Designing a minibinder for a putative pre-16S rRNA nuclease

Picture a protein surface made of helices, a short stretch of strand and neighboring loops, with hydrophobic side chains scattered among polar and charged ones. That was the patch our binder covered on its target, a putative pre-16S rRNA nuclease from Calditrichota.

Here is the target: MQSMARYLAIDLGEKRIGLAISDPTFTIAQPYKTIPFKNLKQLVKDLKQVIHDKEISKVIIGLPLTLKGTFSQKTTEVDEIITELQERLKPVPVVKFDERLTTIQAHSTLKQMGKSPSRHRERVDQLAAMHLLQNYLDRENNWRKQDDT

And here is the starting binder, 93 residues long: NEEEEEVEDILIYWEYEIIFLQKQLPIIENFLKDSDKLSEDDRELLRRRIRAIGRLVERLMDEIKEDEKPKDNEMLRELRRLKEQLKELREQV

The two are predicted to dock like this:
């Protein structure tokens, strides 16, 4: 019996964690929820629950590079958390992915809706996670062919 | 109160997801402009994406209909338009 698997994307914030999940065919992302970030131990527990409940087969975490593509202090802090999650969430793989554009994408759409991103920070986190996941899915599915028009 | 804030948050969530899904359609259309260059693998990927978007549209419509408020009508109209556009795109794959 083959299980229905999904991917999970995570946008790590200082106080909040944005979550998004894929459909079972790994083609389209949707926002899922925002959870508080208290400490690593609680994060592992919460993520294991999501992995179980949604049958997650891969976790994608955004790496907050600078716009030049380099590591900042924040990038290093997040990378250390990712390394710990890679160990603690086995056998589910945890993959780093570039998030430089995802917050901009979420802000742009909220602005189109007439909403202030600063007043909807919880939504920005979920939407950034959704964009991160969609960008990952598109890359994995080689969906980029339209961008050359 | 907290219940009113939660309702406002879900409306923003629905509106955002609708716009996100609408933005997927031009991408699919652009892919189809060179349809004679599409492999069968490419076509199956398009079919899967169209079906996945369609399922999310149906799920959103069901959720919004249960809310039964007048301001939901515009979102339902947009979702119906999206559903029709997906049907047309599916026929081109």
């Amino acid at each position: 019996m083959q299980s229905m698997a999904r991917y999970l994307a995570i946008d790590l914030g200082e106080k909040r964690i944005g979550l998004a999940i894929s459909d079972p065919t790994f083609t389209i992302a949707q926002p899922y929820k925002t959870i508080p970030f208290k400490n690593l131990k609680q994060l592992v527990k919460d993520l294991k629950q999501v992995i179980h409940d949604k049958e997650i087969s891969k976790v994608i975490i955004g790496l907050p590079l600078t716009l030049k593509g380099t590591f900042s202090q924040k990038t290093t802090e997040v990378d250390e958390i990712i390394t710990e999650l890679q160990e603690r969430l086995k056998p589910v793989p945890v993959v780093k992915f570039d998030e430089r554009l995802t917050t901009i994408q979420a802000h742009s759409t909220l602005k189109q809706m007439g909403k202030s991103p600063s007043r909807h920070r919880e939504r920005v986190d979920q939407l950034a996670a959704m964009h991160l996941l969609q960008n990952y899915l598109d890359r994995e599915n080689n969906w980029r062919k339209q961008d050359d028009t | 109160n907290e219940e009113e804030e939660e309702v406002e948050d879900i409306l923003i969530y629905w509106e955002y997801e609708i716009i996100f899904l609408q933005k997927q359609l031009p991408i699919i259309e652009n892919f189809l402009k060179d349809s004679d260059k599409l492999s069968e693998d490419d076509r199956e990927l398009l079919r899967r994406r169209i079906r996945a978007i369609g399922r999310l549209v149906e799920r959103l419509m069901d959720e919004i209909k249960e809310d039964e408020k007048p301001k939901d009508n515009e979102m339902l109209r947009e979702l119906r338009r999206l559903k029709e556009q997906l049907k047309e795109l599916r026929e081109q794959v």

All the structures and binding outcomes were computed, and none was measured. The binder met the target with its first two helices. Each design was made from the best one so far, which I'll call the incumbent, and compared with it.

Let's begin in binder helix 2 with D42M, which replaced an aspartate that formed a salt bridge with target K145. The prediction flagged a possible loss of affinity. Methionine found no lasting partner, and binder L21 and I28 lost their contacts too. Removing the charge pair probably loosened this edge of the interface.

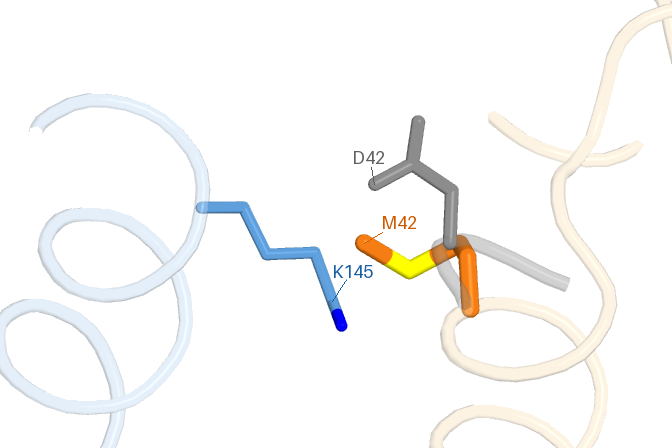
D42M beside target K145, with the old side chain in gray, the new one in orange and the target in blue. These views use one predicted model apiece and draw its polar contacts as dashes; the text goes by what most predictions agree on, which may be fewer bonds.

F20Q, in helix 1, replaced a ring that lay against target I28, M130, H131 and Q134. This complex was predicted to bind far less tightly than the incumbent. No reliable binding arrangement emerged, so I can only infer that a flexible, polar amide was a poor substitute for a broad hydrophobic ring.

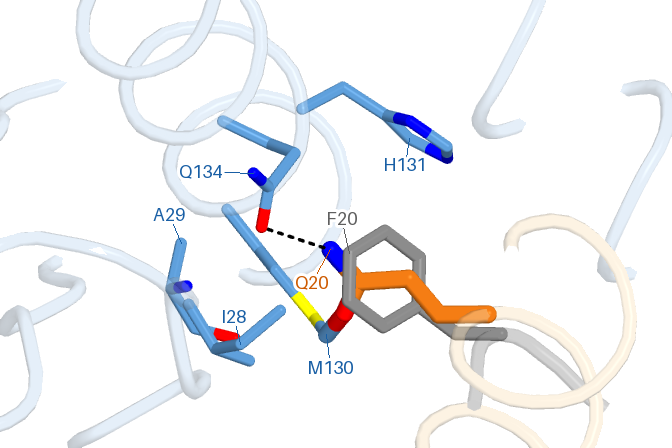
F20Q with target I28, A29, M130, H131 and Q134.

The next design combined D9Y and Y16N in helix 1. D9 had touched target R123. Y16 had nestled among target A106, T109, L110, M113, L127, M130 and H131, hydrogen bonding to T109 and H131. In silico, the pair lowered affinity sharply. The binder could not be placed with confidence. I suspect asparagine was too small and polar for that largely hydrophobic pocket, but the two swaps were not separated.

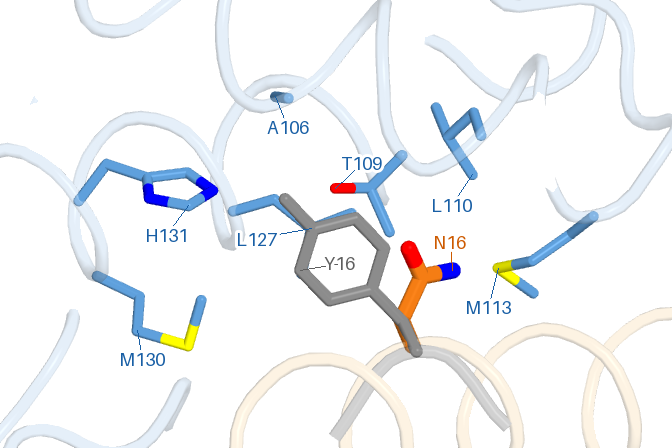
Y16N laid onto the earlier design's pose, among target residues including T109, M113, L127 and H131.

Y16H changed that same pocket tyrosine alone. If you made this swap, predicted binding went down. Histidine reached only target M113 and L127 and made neither hydrogen bond. Binder Y13 picked up target R123, but binder I12 and I19 lost contacts. The smaller ring apparently filled too little of the pocket.

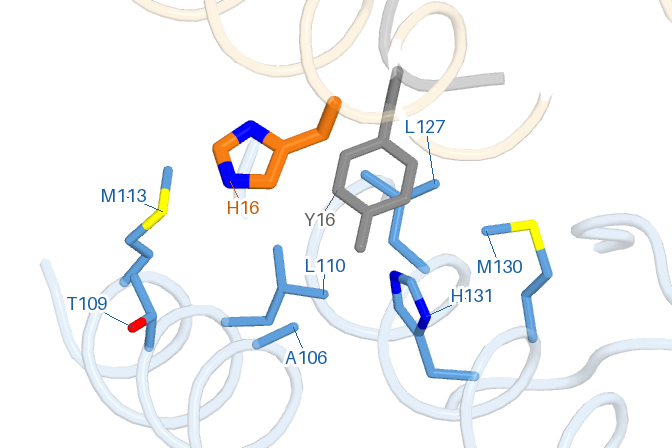
Y16H among target residues including T109, M113, L127 and H131.

Q24N shortened a helix 1 side chain that rested on target I28. The modeled complex suggested tighter binding, and this design became the incumbent. Asparagine only grazed target I28 and W143. Elsewhere, binder R48 gained a hydrogen bond to target T27 and binder A52 settled against that threonine, while binder F20 left target I28. Perhaps the shorter amide let helix 2 sit better against the target loop.

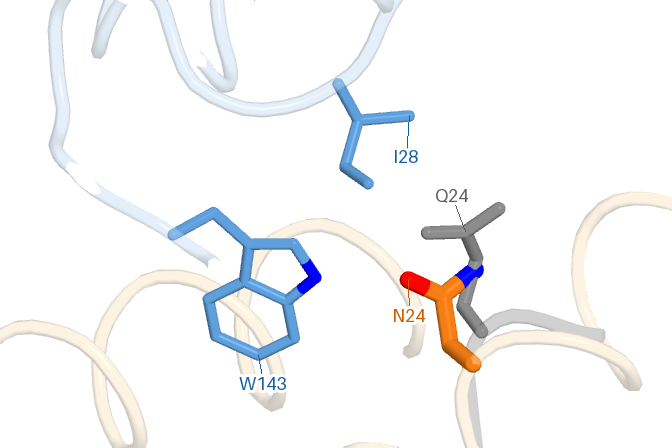
Q24N with target I28 and W143.

With N24 carried forward, D9S replaced an aspartate that now just brushed target R123. The computed flag was for little or no change in affinity, so the incumbent stayed. Serine hydrogen bonded to the same arginine, plausibly trading one modest polar interaction for another.

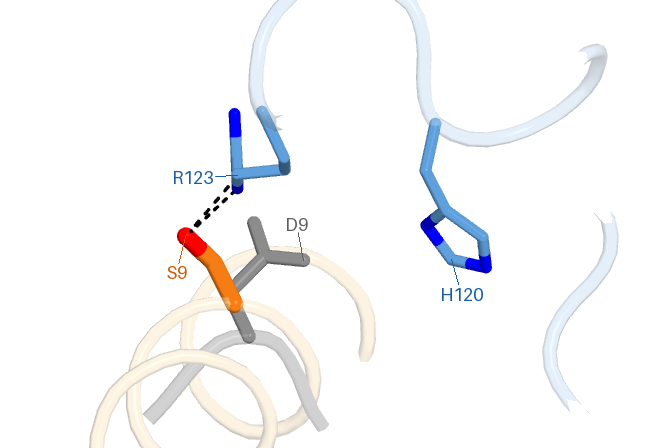
D9S with target H120 and R123.

Over in helix 2, L56Y replaced a leucine that leaned on target Q30. The resulting complex was predicted to bind more tightly, and Y56 joined N24 in the incumbent. Tyrosine touched both Q30 and I28 of the target, and binder D9 gained contact with target R123. The larger ring may have covered this partly polar surface more fully.

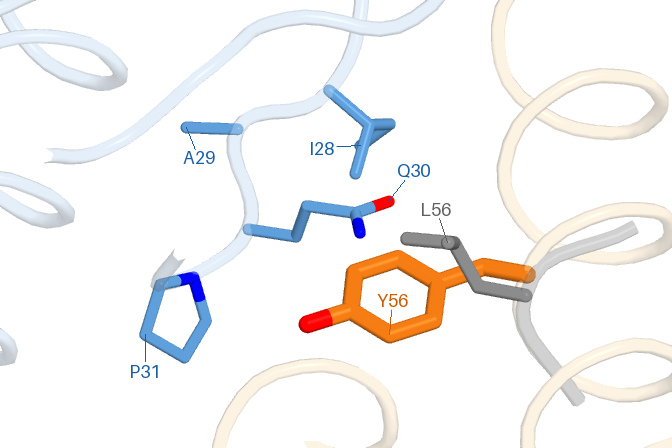
L56Y with target I28, A29, Q30 and P31.

Then came I27Y with R55K. I27, in helix 1, had lain against target W143, and R55, in helix 2, had formed a salt bridge with target D23. In silico, affinity was about unchanged, and neither swap was kept. Tyrosine held on to target W143, reached K145 and Q146, and hydrogen bonded to D148, whereas lysine made no stable contact. A gain and a loss may have canceled, or both may have mattered little.

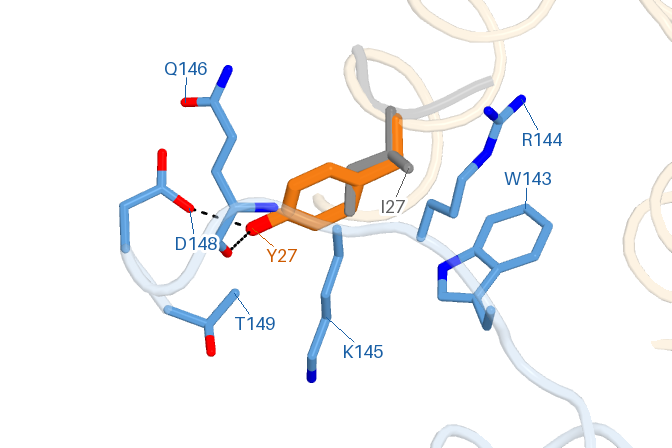
I27Y with target residues including W143, K145, Q146 and D148.

D9S was then made in the Y56 incumbent, where the aspartate pressed against target R123 and formed a salt bridge with it. If you made the swap here, predicted binding stayed about where it was, and D9 remained. Serine again hydrogen bonded to that arginine, while binder I19 lost target T109. The salt bridge seemed to offer little over a neutral hydrogen bond.

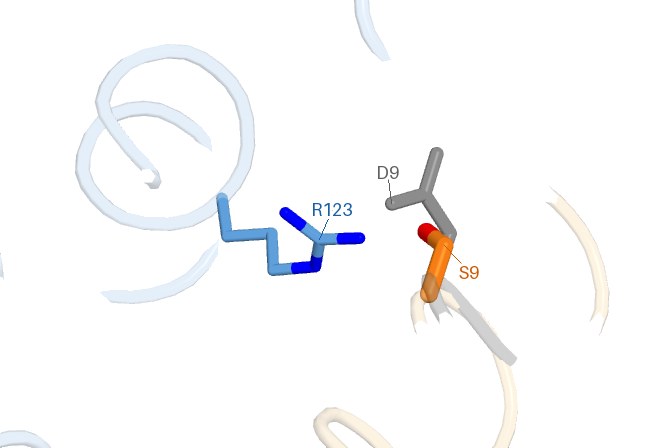
D9S with target R123.

Now consider E15Q with R49K. E15, in helix 1, had touched target M113. R49, in helix 2, had rested on target T27 and W143 and paired its charge with D138. The modeled complex suggested much looser binding. Glutamine only skimmed target M113, and binder D9 and I12 lost hold of target R123. Lysine, though, kept all of arginine's partners, so the contacts did not readily explain a drop this large.

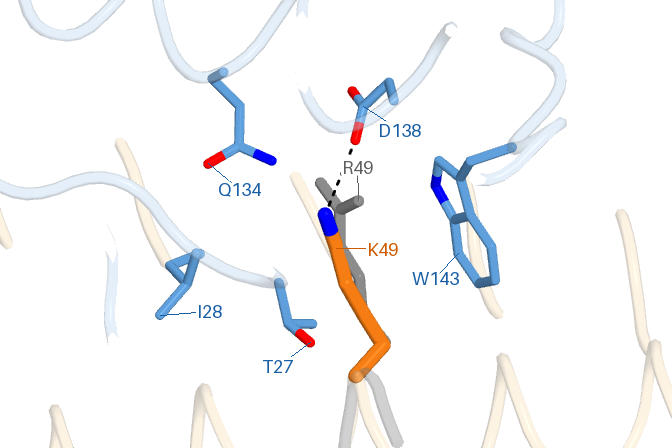
R49K with target T27, I28, Q134, D138 and W143.

L21D and D42Y also changed both helices. Binder L21 had sat against target I28, and binder D42 by now hydrogen bonded to target Q146. The prediction flagged a large possible loss of affinity. There was no trustworthy pose to inspect. Putting a carboxylate against isoleucine was probably costly, but replacing D42 had already hurt once, so either swap could have contributed.

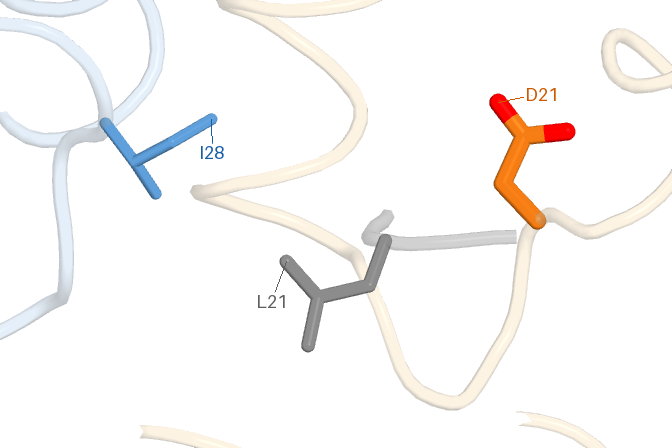
L21D laid onto the earlier design's pose, beside target I28.

Y16M came with L46M. Y16 had filled its pocket and hydrogen bonded to target H131, while L46, in helix 2, had touched target W143. This complex was predicted to bind far less tightly than the incumbent. Binder M46 kept the tryptophan contact. Binder M16 reached only target M113, R123 and L127, and binder F20 exchanged target H131 for A29. Those changes pointed toward the missing ring and hydroxyl, without clearing L46M.

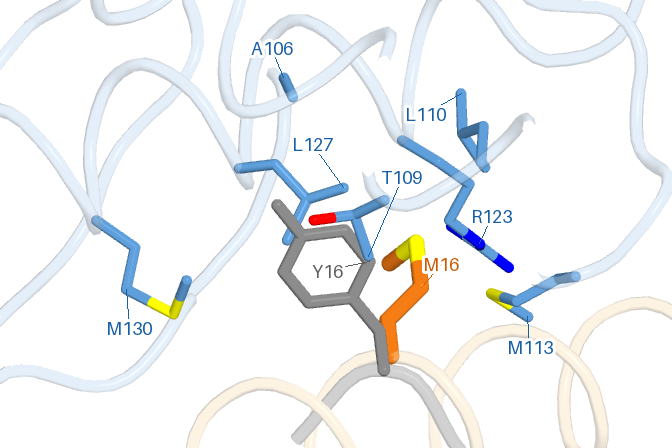
Y16M among target residues including L110, M113, R123 and L127.

Another design paired Y16A, at the pocket tyrosine, with F31R, farther along helix 1, where phenylalanine had touched target W143 and Q146. In silico, these swaps lowered affinity. Alanine touched only target L127 and arginine only target W143, while several other contacts shifted. An underfilled pocket was again a likely cause, although the contacts did not explain why this pair cost less than the methionine pair.

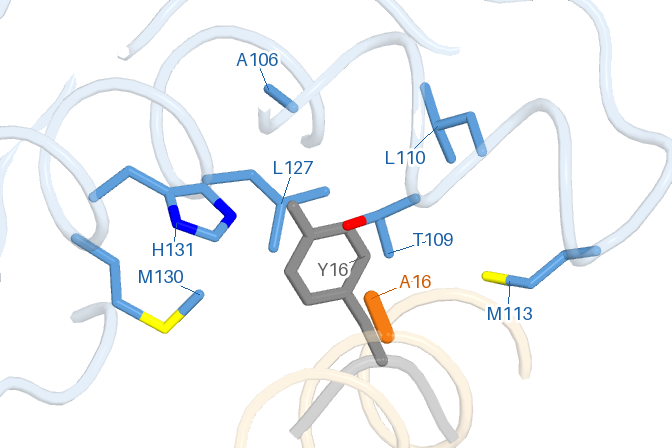
Y16A among target residues including M113, L127, M130 and H131.

R49K then appeared alone, replacing the arginine that met target T27, W143 and D138. If you made just this swap, predicted binding went down. Lysine retained those contacts, salt bridge included, so any reason is a guess: arginine's flat guanidinium group may have suited the tryptophan and carboxylate better. Notice that the drop was smaller than with E15Q alongside, suggesting that E15Q had added to that earlier loss.

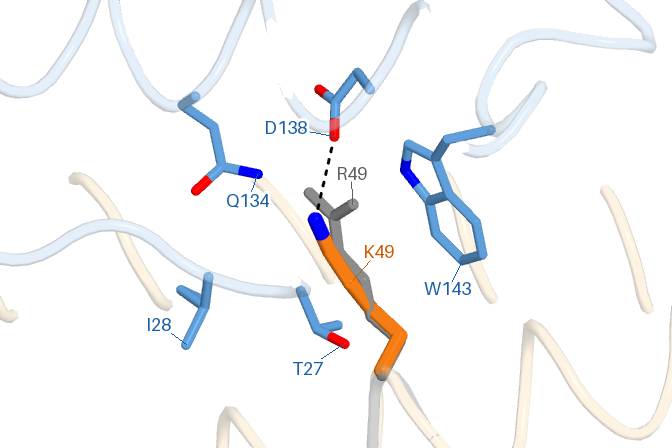
R49K beside target T27, I28, Q134, D138 and W143.

K23Q, in helix 1, replaced a lysine that hydrogen bonded to target T109. The modeled complex suggested essentially unchanged binding, and the incumbent stood. Glutamine scarcely reached the threonine, so that hydrogen bond had probably contributed little.

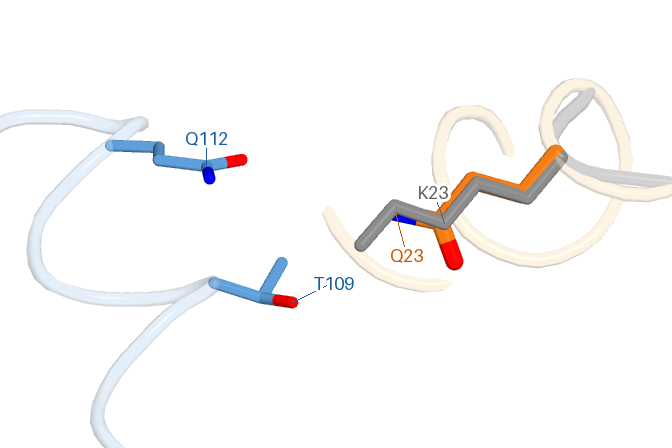
K23Q with target T109 and Q112.

E17Q and R48K came together. E17, in helix 1, had rested on target P31. R48, in helix 2, had touched target T25 and hydrogen bonded to T27 and N141. The prediction flagged a possible gain in affinity, and both swaps were kept. Glutamine stayed on target P31, and lysine retained only target T25. Binder Y13 gained target P31, binder A52 gained target D23, and binder R49 hydrogen bonded to the backbone of target T27, while binder D9 and I12 let go of target R123. Removing a charge beside the proline may have helped, or helix 2 may have settled better, but neither swap can take the credit alone.

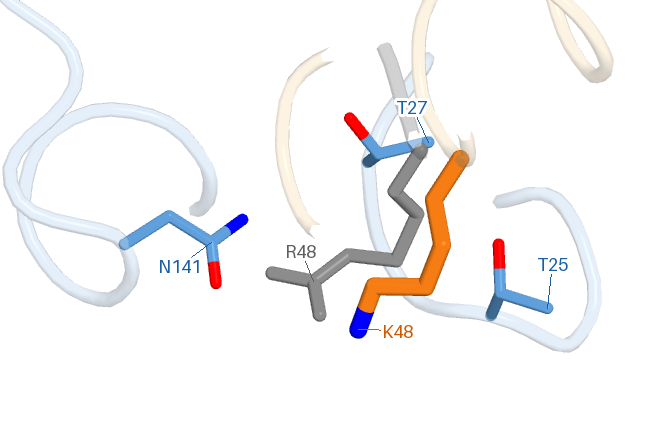
R48K with target T25, T27 and N141.

That design, carrying E17Q, Q24N, R48K and L56Y, was the best overall. Its interface was modeled with confidence, and it was predicted to bind far better than the starting binder.

Here is its sequence: NEEEEEVEDILIYWEYQIIFLQKNLPIIENFLKDSDKLSEDDRELLRKRIRAIGRYVERLMDEIKEDEKPKDNEMLRELRRLKEQLKELREQV

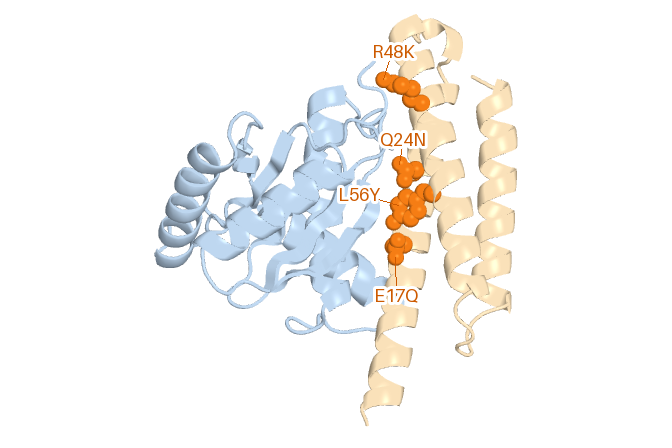
The final complex, with the target in pale blue, the binder in pale orange and the side chains that differ from the start as orange spheres.

So what did this target want from a binder? The predictions favored large aromatic side chains on helix 1: tyrosine at 16, filling the helical pocket and hydrogen bonding to target H131, and phenylalanine at 20, against target I28 and M130. On helix 2 they favored arginine over lysine at 49, facing target D138 and W143, and tyrosine at 56, beside target Q30. Hydrophobic binder residues surrounded target I28 and W143 in the best model.

They also favored the shorter asparagine at binder position 24, aspartate over methionine at 42, and Q17 with K48 as a pair. Positions 9 and 23 tolerated serine and glutamine, respectively. What they argued against was shrinking the side chain at 16, putting a polar amide at 20 and, less certainly, placing a charge at 21 or removing the one at 15.